# Nanobody replacements at the interface with a DUF2057 protein

The target is the DUF2057 domain-containing protein from Ferrimonas balearica.

Target sequence: MKTLTAIAATLTLFASLSQAAEIQLDRNLTLLSHNGEAHTQYGGELDLAAGKQVLELRYNAIFQLSAEDHESVLSPAFYLVFDASDEGQYQLSWPEVNTLSDAKKRAAEPVVTLSNAEGDAIPFELQSHDQLIYQLLLSQTR

Starting nanobody, numbered sequentially along the chain: DVQLQESGGGLVQAGGSLRLSCAASGSISSFFVIGWWRQAPGKEREFVARITKSGKIKLADSVKGRFTISIDSAENTLALQMNRLKPEDTAVYYCFALKGGKYWGQGTQVTVSS

Co-folded model of the target and the binder:
């Protein structure tokens, strides 16, 4: 009994040393929540558990119009939904935008790419807040 | 835009060693992934090894225990140390990077004679 408990504790420590899955967020993407928990992060790497991931995101870019004038372009919040593999390595990219006009168009209709460390495209869904609420209501009525 | 240049290929006898190097334009620390793929004659290009921006390393099963991948930050180069080479390792080795898109070097020939 006590020796089995010690072995179980050792396995727990060993499991805590294993690599987690992770996603690198584009520098123009702000994370607002992860799997329903508030978590503000400006680009960078985020650790993921295996399985279904839900990232609440916002595009945010600043364009310099003149030496004294800047304009911010923000999207509404949107949700990235995908399945992460155990120890998977992912990159979420916002397609490069060179003009204010294109940035405003992209912010109104978010477009991202999701790839793994081999460069393969990873399936995902982009959903609005209303779409997620609707899906939650549908799941409760089933 | 990323430019990659491999060096260090050549002819070596089975059991021998080679060290490949890849010089990159721009800081390697900014890449999501940098690594190595290889292509033998008449075969599809196959994964060998890579390092992610967070430092996570992966090697193909066929090269584990024989190949080591590393980054020299001071020289801004990627290296592949290949030990106990086999005739099956004969291929063109390509440096590979992910930074928004995919980038390939021009390749370096490695030939392992029996």
């Amino acid at each position: 009994m006590k020796t089995l408990t010690a072995i179980a504790a050792t396995l727990t420590l060993f499991a805590s040393l294993s690599q987690a899955a992770e996603i690198q967020l584009d520098r123009n993407l702000t994370l607002l929540s992860h799997n329903g928990e508030a978590h503000t992060q400006y680009g960078g790497e985020l650790d993921l558990a295996a399985g279904k991931q839900v990232l609440e995101l916002r595009y945010n870019a600043i364009f310099q119009l003149s030496a004294e004038d800047h304009e911010s372009v923000l999207s509404p919040a949107f949700y990235l939904v995908f399945d992460a593999s155990d120890e998977g390595q992912y990159q979420l990219s916002w397609p490069e935008v060179n003009t204010l006009s294109d940035a405003k168009k992209r912010a109104a209709e978010p477009v991202v790419t999701l790839s793994n460390a081999e460069g393969d495209a990873i399936p995902f869904e982009l959903q609005s807040h209303d779409q997620l609420i609707y899906q939650l209501l549908l799941s409760q009525t089933r | 835009d990323v430019q990659l240049q491999e060096s260090g290929g050549g002819l070596v006898q089975a059991g021998g060693s080679l060290r490949l190097s890849c010089a990159a334009s721009g800081s390697i620390s900014s890449f999501f992934v940098i690594g190595w793929w290889r292509q033998a004659p008449g075969k599809e290009r196959e994964f060998v090894a890579r390092i992610t921006k967070s430092g996570k390393i992966k090697l193909a099963d066929s090269v584990k225990g024989r190949f080591t991948i590393s980054i020299d930050s001071a020289e801004n180069t990627l290296a592949l140390q290949m030990n106990r080479l086999k005739p099956e390792d004969t291929a063109v080795y390509y440096c590979f990077a992910l930074k928004g898109g995919k980038y390939w070097g021009q390749g370096t020939q490695v030939t392992v004679s029996s």

All structures and binding effects described here are computed predictions, not measurements.

## The CDRs around target Ala117

Is my colleague right that the F32I mutant binds more poorly than its parent, the starting nanobody? Yes, predicted binding is far weaker. Binder Phe32 in CDR1 lies against target Gln89, Tyr90, Gln91, Asn116 and Ala117, and with isoleucine there no reliable complex emerges. A branched side chain probably cannot cover this patch as the flat ring does.

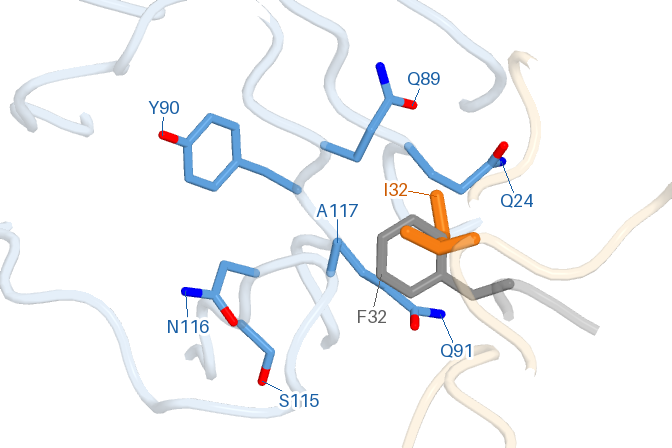
F32I beside target Gln89, Tyr90 and Gln91, with the old side chain gray, the new one orange and target residues blue. Here and below, any dashes link polar atoms that lie close in one sampled model; the discussion ignores those that don't recur across predictions.

Would K56Y+F96I+L98F help or hurt the interaction? It is predicted to hurt. Binder Tyr56 trades a hydrogen bond to the target's Ala20 backbone for packing on target Gln19 and Gln89. Binder Phe98 reaches target Glu118, but Ile96 makes no lasting contact and binder Lys102 leaves target Gly119. No single replacement can be blamed, and the parent stays.

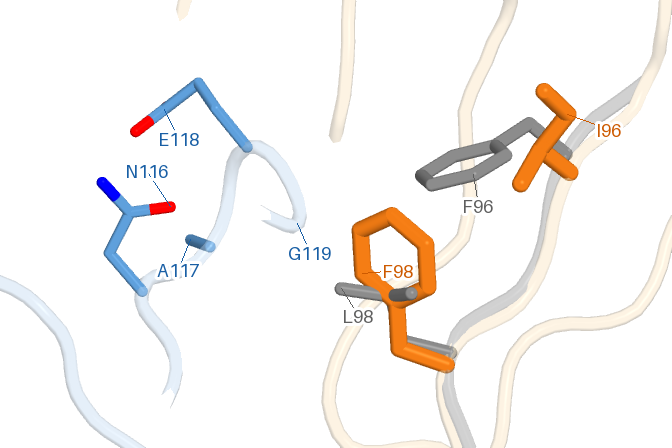
L98F and F96I near target Ala117, Glu118 and Gly119.

What does V33A+L98V do to affinity? It raises predicted affinity, and this mutant becomes the parent. Binder Ala33 still rests on target Ala117, while Val98 only grazes the loop that leucine pressed against. Target Glu118 gains a salt bridge to binder Arg50 and packing from binder Phe47 and Phe96. Together, the smaller side chains may let the loop settle better.

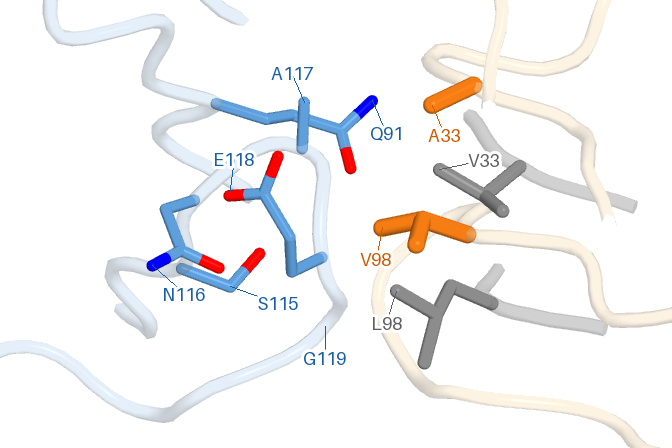
L98V and V33A beside the target stretch from Ser115 to Gly119.

Is the V98N mutant a stronger binder than the parent? No, the two are predicted to be about equivalent, so valine stays. Binder Asn98 hydrogen-bonds to the backbone of target Asn116 and Ala117, but binder Gly100 loses its bond to target Gln91. The gains and losses may cancel.

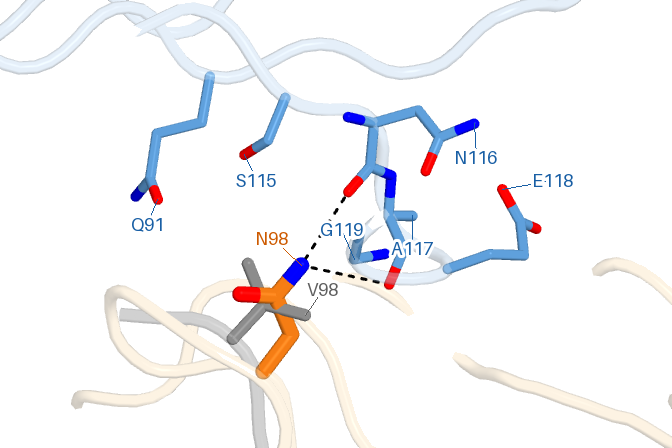
V98N with target Gln91, Asn116 and Ala117.

## Around target Gln91

Does F32S+K99N weaken or strengthen binding? It greatly weakens predicted binding, leaving no dependable pose. Binder Lys99 only brushes target Gln91 in the parent, whereas Phe32 covers a broad patch that a small, polar serine is unlikely to fill. This mutant alone cannot separate the two effects.

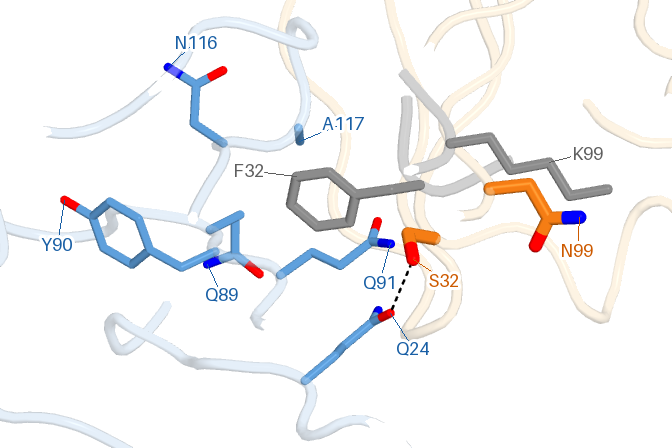
F32S and K99N near target Gln89, Tyr90 and Gln91.

Does K99N alone make the binder stickier? Yes, it is predicted to be stickier, and it is carried forward. Binder Asn99 touches target Gln91 as lightly as lysine does, so the contacts do not explain the gain. The result does point to F32S as the cause of the preceding loss.

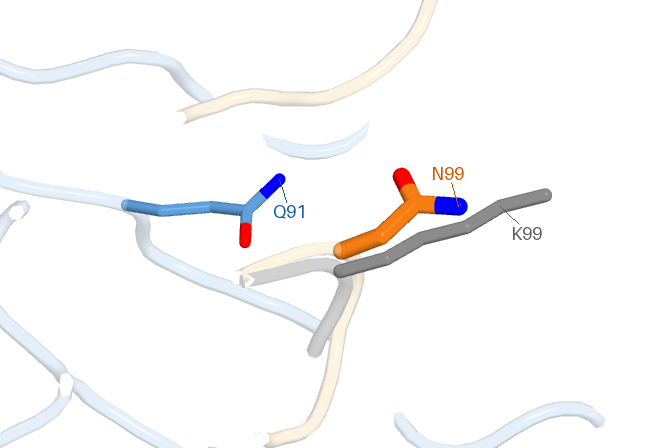
K99N next to target Gln91.

## Around target Glu118 and Gly119

My colleague thinks R50P binds more poorly than the parent; is that true? Yes, far more poorly in the prediction. Binder Arg50 in CDR2 packs against target Ala117 and pairs with the charge of Glu118, while proline only skims both. A new salt bridge from binder Lys102 to target Asp120 apparently cannot compensate.

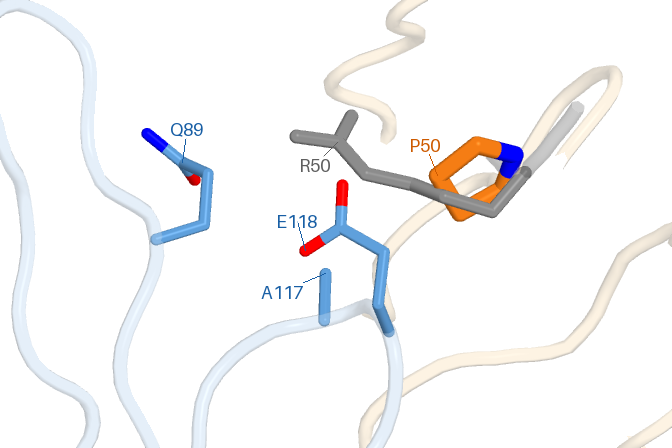
R50P facing target Ala117 and Glu118.

Would S29D+F96I+K102S help or hurt? It helps predicted binding and gives a new parent. Binder Ser102 adds a hydrogen bond to the target's Gly119 backbone, Ile96 eases off target Glu118, and binder position 29 still has no steady contact. Binder Trp37 now bonds to the backbone of that glutamate and Arg50 packs against it, although binder Thr52, Ser54 and Lys56 lose contacts. A closer fit to the loop may explain the gain, which belongs to the three replacements jointly.

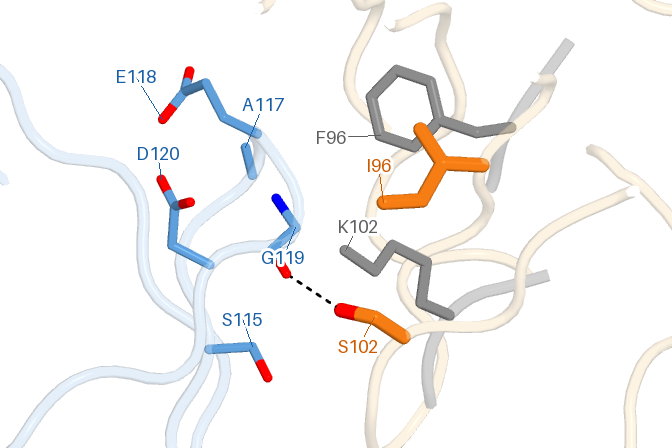
K102S and F96I beside target Glu118, Gly119 and Asp120.

What does R50F+G100Y+S102V do to affinity? It sharply lowers computed affinity, and no convincing complex forms. The binder gives up the charge that pairs with target Glu118 and the hydroxyl beside target Gly119. It also gains a ring at Gly100, whose backbone bonds to target Gln91 in the parent. Any of these could matter.

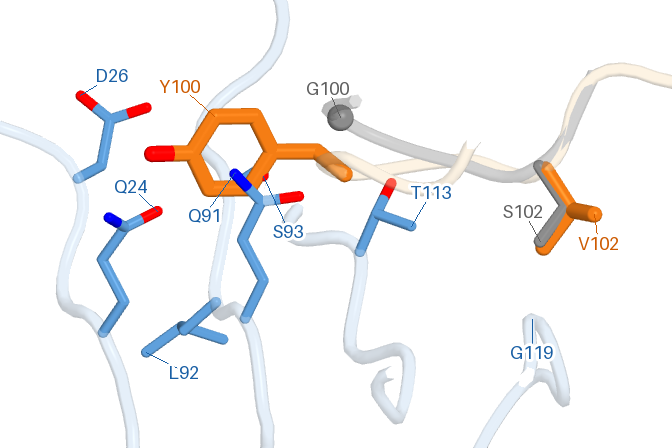
G100Y and S102V laid onto the parent's pose, near target Gln91, Ser93 and Gly119.

Is R50F alone a stronger binder than the parent? No, it is predicted to be much weaker. Binder Phe50 lies against target Gln89, Ala117 and Glu118 but cannot form a salt bridge, and binder Ser102 loses its bond to target Gly119. Packing seems a poor substitute for arginine's charge.

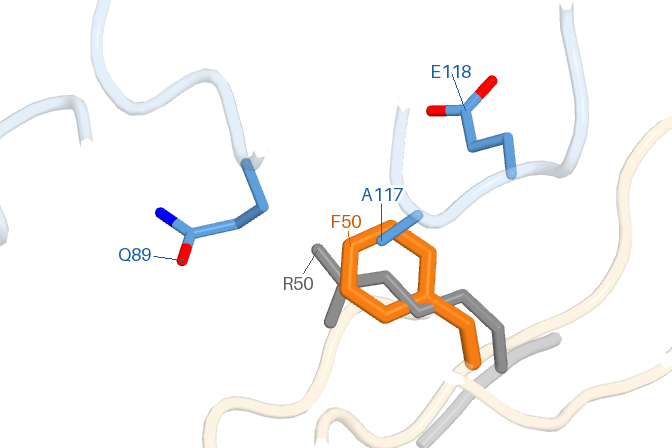
R50F with target Gln89, Ala117 and Glu118.

## CDR3 and its neighbours

Does I96F+V98L weaken or strengthen binding? It weakens modelled binding severely. The restored binder residues make firmer contacts of their own, Phe96 with target Glu118 and Leu98 with target Ala117 and Gly119. Yet binder Arg50 loses its packing on the glutamate and Ser102 its hydrogen bond. The added bulk may hold the loop away from these partners.

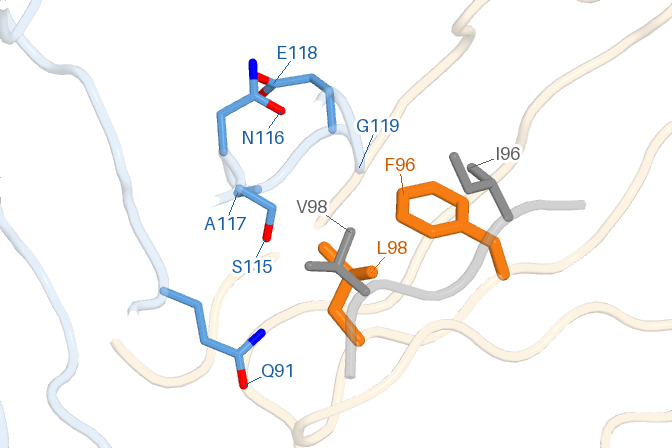
V98L and I96F against target Ala117, Glu118 and Gly119.

Does S102P make the binder stickier? No, it is predicted to be about equally sticky, and serine stays. Binder Pro102 loses the hydrogen bond to target Gly119 and only grazes it, while binder Thr52 regains contact with target Gln89. That hydrogen bond therefore looks dispensable.

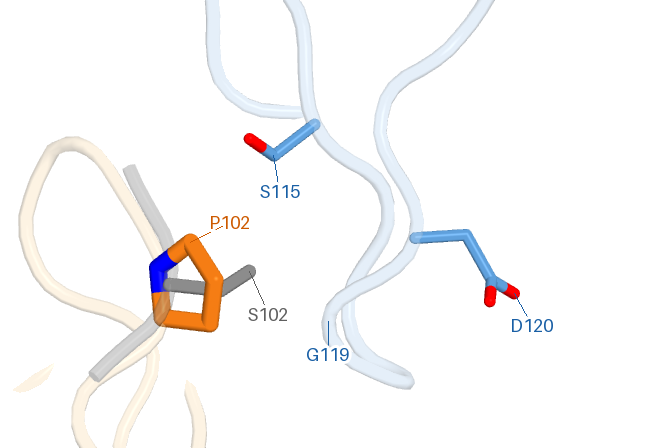
S102P near target Ser115, Gly119 and Asp120.

Is my colleague right to think G100F binds more poorly than the parent? Yes, predicted binding falls steeply, with no trustworthy pose. Binder Gly100 meets target Gln91 through a backbone hydrogen bond. A ring there may crowd the target strand or disturb a conformation that glycine allows.

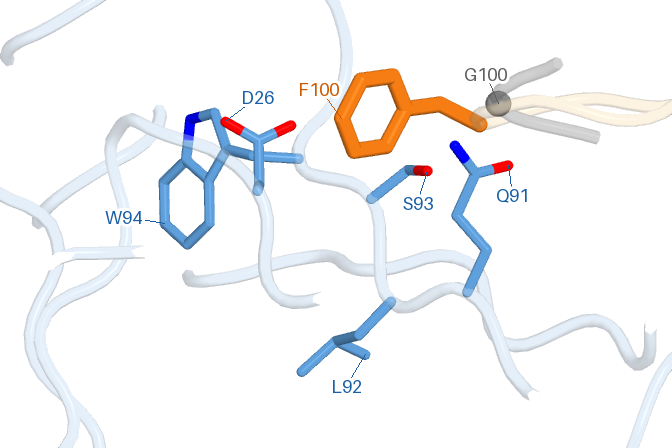
G100F laid onto the parent's pose, beside target Gln91, Leu92 and Ser93.

Would I96F+V98L+N99K help or hurt? It is expected to hurt. Binder Phe96 and Leu98 again press on the target loop at the cost of the same Arg50 and Ser102 contacts, while Lys99 just brushes target Gln91. The drop is smaller than for I96F+V98L, even though asparagine was favored at position 99 earlier. Regained CDR2 contacts with target Glu22 and Gln89 may soften it.

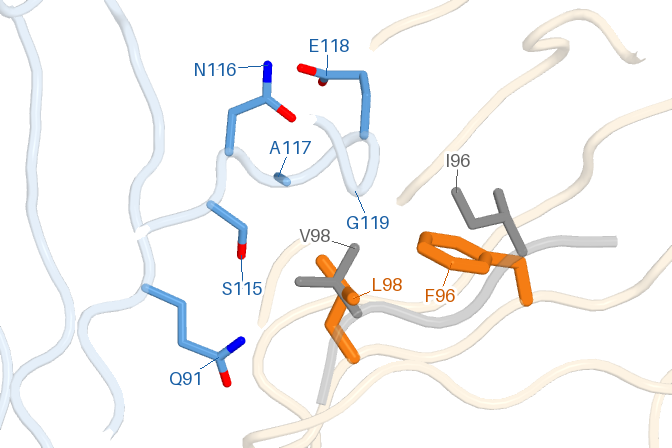
V98L and I96F beside the target stretch from Ser115 to Gly119.

What does K53W+N99D+S102K do to affinity? It lowers predicted affinity, although each replacement adds a contact. Binder Trp53 meets target Glu45, Asp99 hydrogen-bonds to target Gln91, and Lys102 pairs with target Asp120. Meanwhile target Glu118 loses its bond to binder Trp37 and its packing with binder Arg50, which may be worth more.

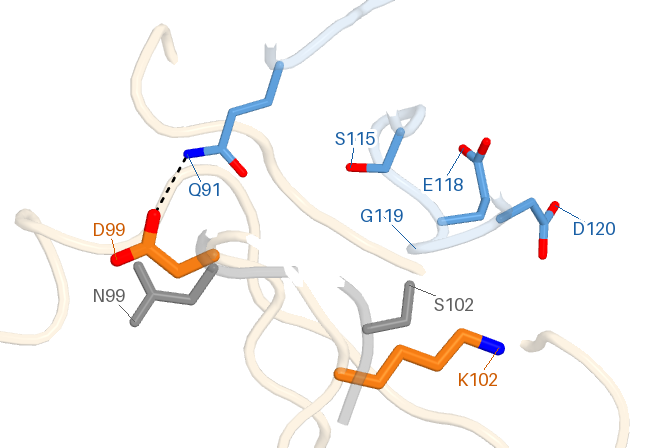
S102K and N99D with target Gln91, Gly119 and Asp120.

## Across the binding face

Is A33N+K58R+V98L a stronger binder than the parent? No, it is computed to be far weaker and has no reliable pose. In the parent, binder Ala33 sits on target Ala117 and Lys58 forms a salt bridge with target Glu118. Arginine keeps that charge, so crowding at binder positions 33 and 98 is a plausible but unproven cause.

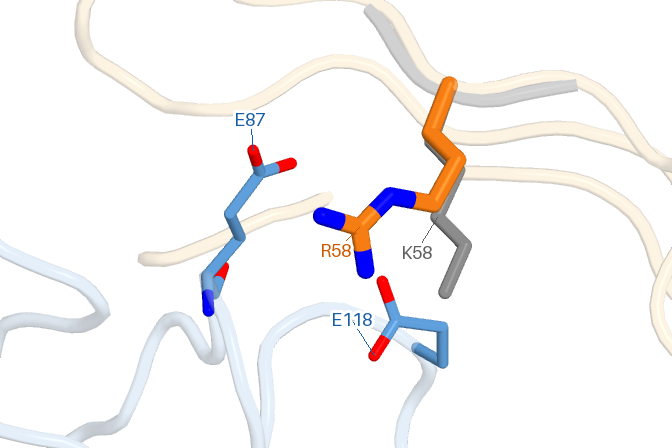
K58R laid onto the parent's pose, near target Glu87 and Glu118.

Does R50I+G100R+S102R weaken or strengthen binding? It greatly weakens predicted binding. Binder Arg100 and Arg102 form salt bridges with target Asp26 and Asp120, respectively. However, target Glu118 loses its salt bridge to binder position 50 and its bond to binder Trp37. New charge pairs elsewhere do not appear to replace these.

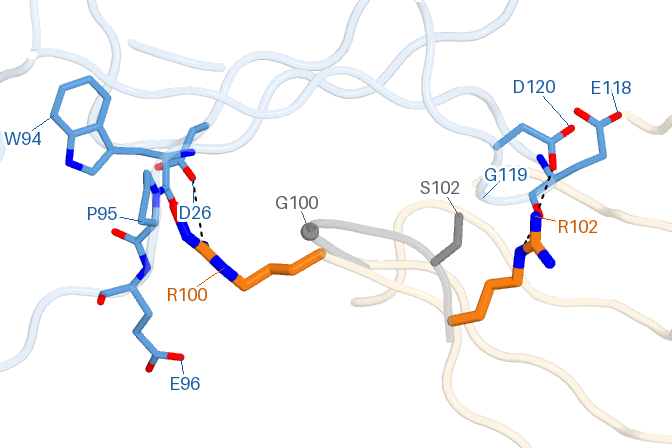
G100R and S102R with target Asp26, Trp94, Glu118 and Asp120.

Does F32G+K56A+I96L make the binder stickier? No, it is predicted to be much less sticky, with no credible complex. The binder loses the Phe32 ring and the salt bridge from Lys56 to target Glu22, while Ile96 has only glancing contacts to lose. The missing ring fits the earlier results, though its effect is not isolated here.

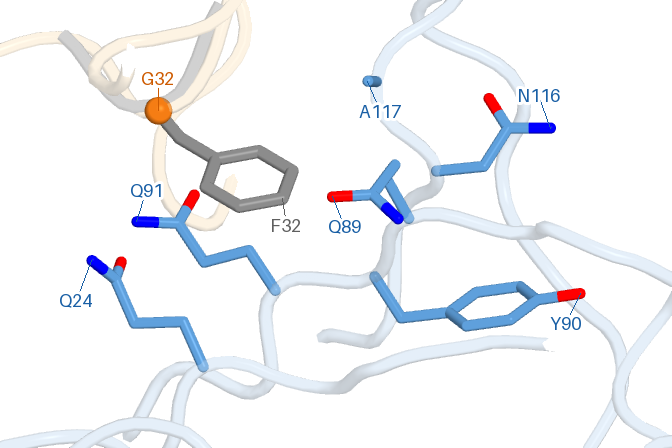
F32G laid onto the parent's pose, beside target Gln89, Tyr90 and Gln91.

## The interface as a whole

The best design carries S29D+V33A+F96I+L98V+K99N+K102S. It is predicted to bind far better than the starting nanobody, and its interface is modelled with confidence.

Final sequence: DVQLQESGGGLVQAGGSLRLSCAASGSIDSFFAIGWWRQAPGKEREFVARITKSGKIKLADSVKGRFTISIDSAENTLALQMNRLKPEDTAVYYCIAVNGGSYWGQGTQVTVSS

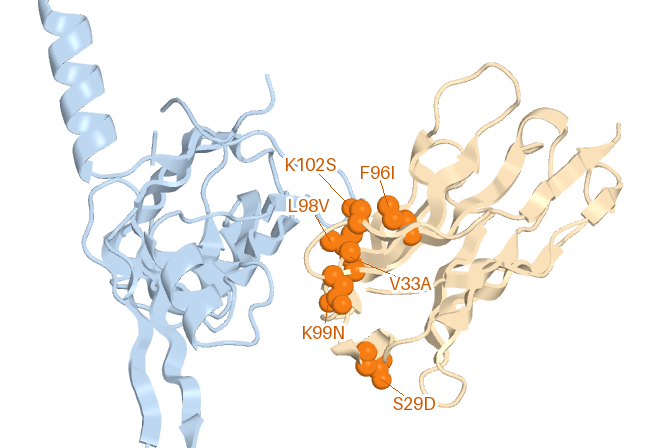
The final complex, with the target pale blue, the binder pale orange and side chains that differ from the start as orange spheres.

The predictions favor a binder that covers the target strand from Gln89 to Gln91 and cradles the loop from Ala117 to Asp120. On the strand, they favor the binder's aromatic Phe32 and a glycine at position 100. At the loop, they favor surrounding target Glu118 with positive charge from binder Arg50 and Lys58, packing from Phe47 and a hydrogen bond from Trp37 to its backbone. Of those four, only Arg50 is tested on its own.

Modest side chains are favored as a group nearby: binder Ala33, Ile96, Val98 and Ser102, with asparagine at 98 or proline at 102 doing about as well. Asparagine is favored over lysine at 99 when changed alone, for no evident structural reason. The predictions argue against removing Phe32 or Arg50, putting bulk at position 100, enlarging 96 and 98 together, or adding outlying contacts at the expense of the hold on target Glu118.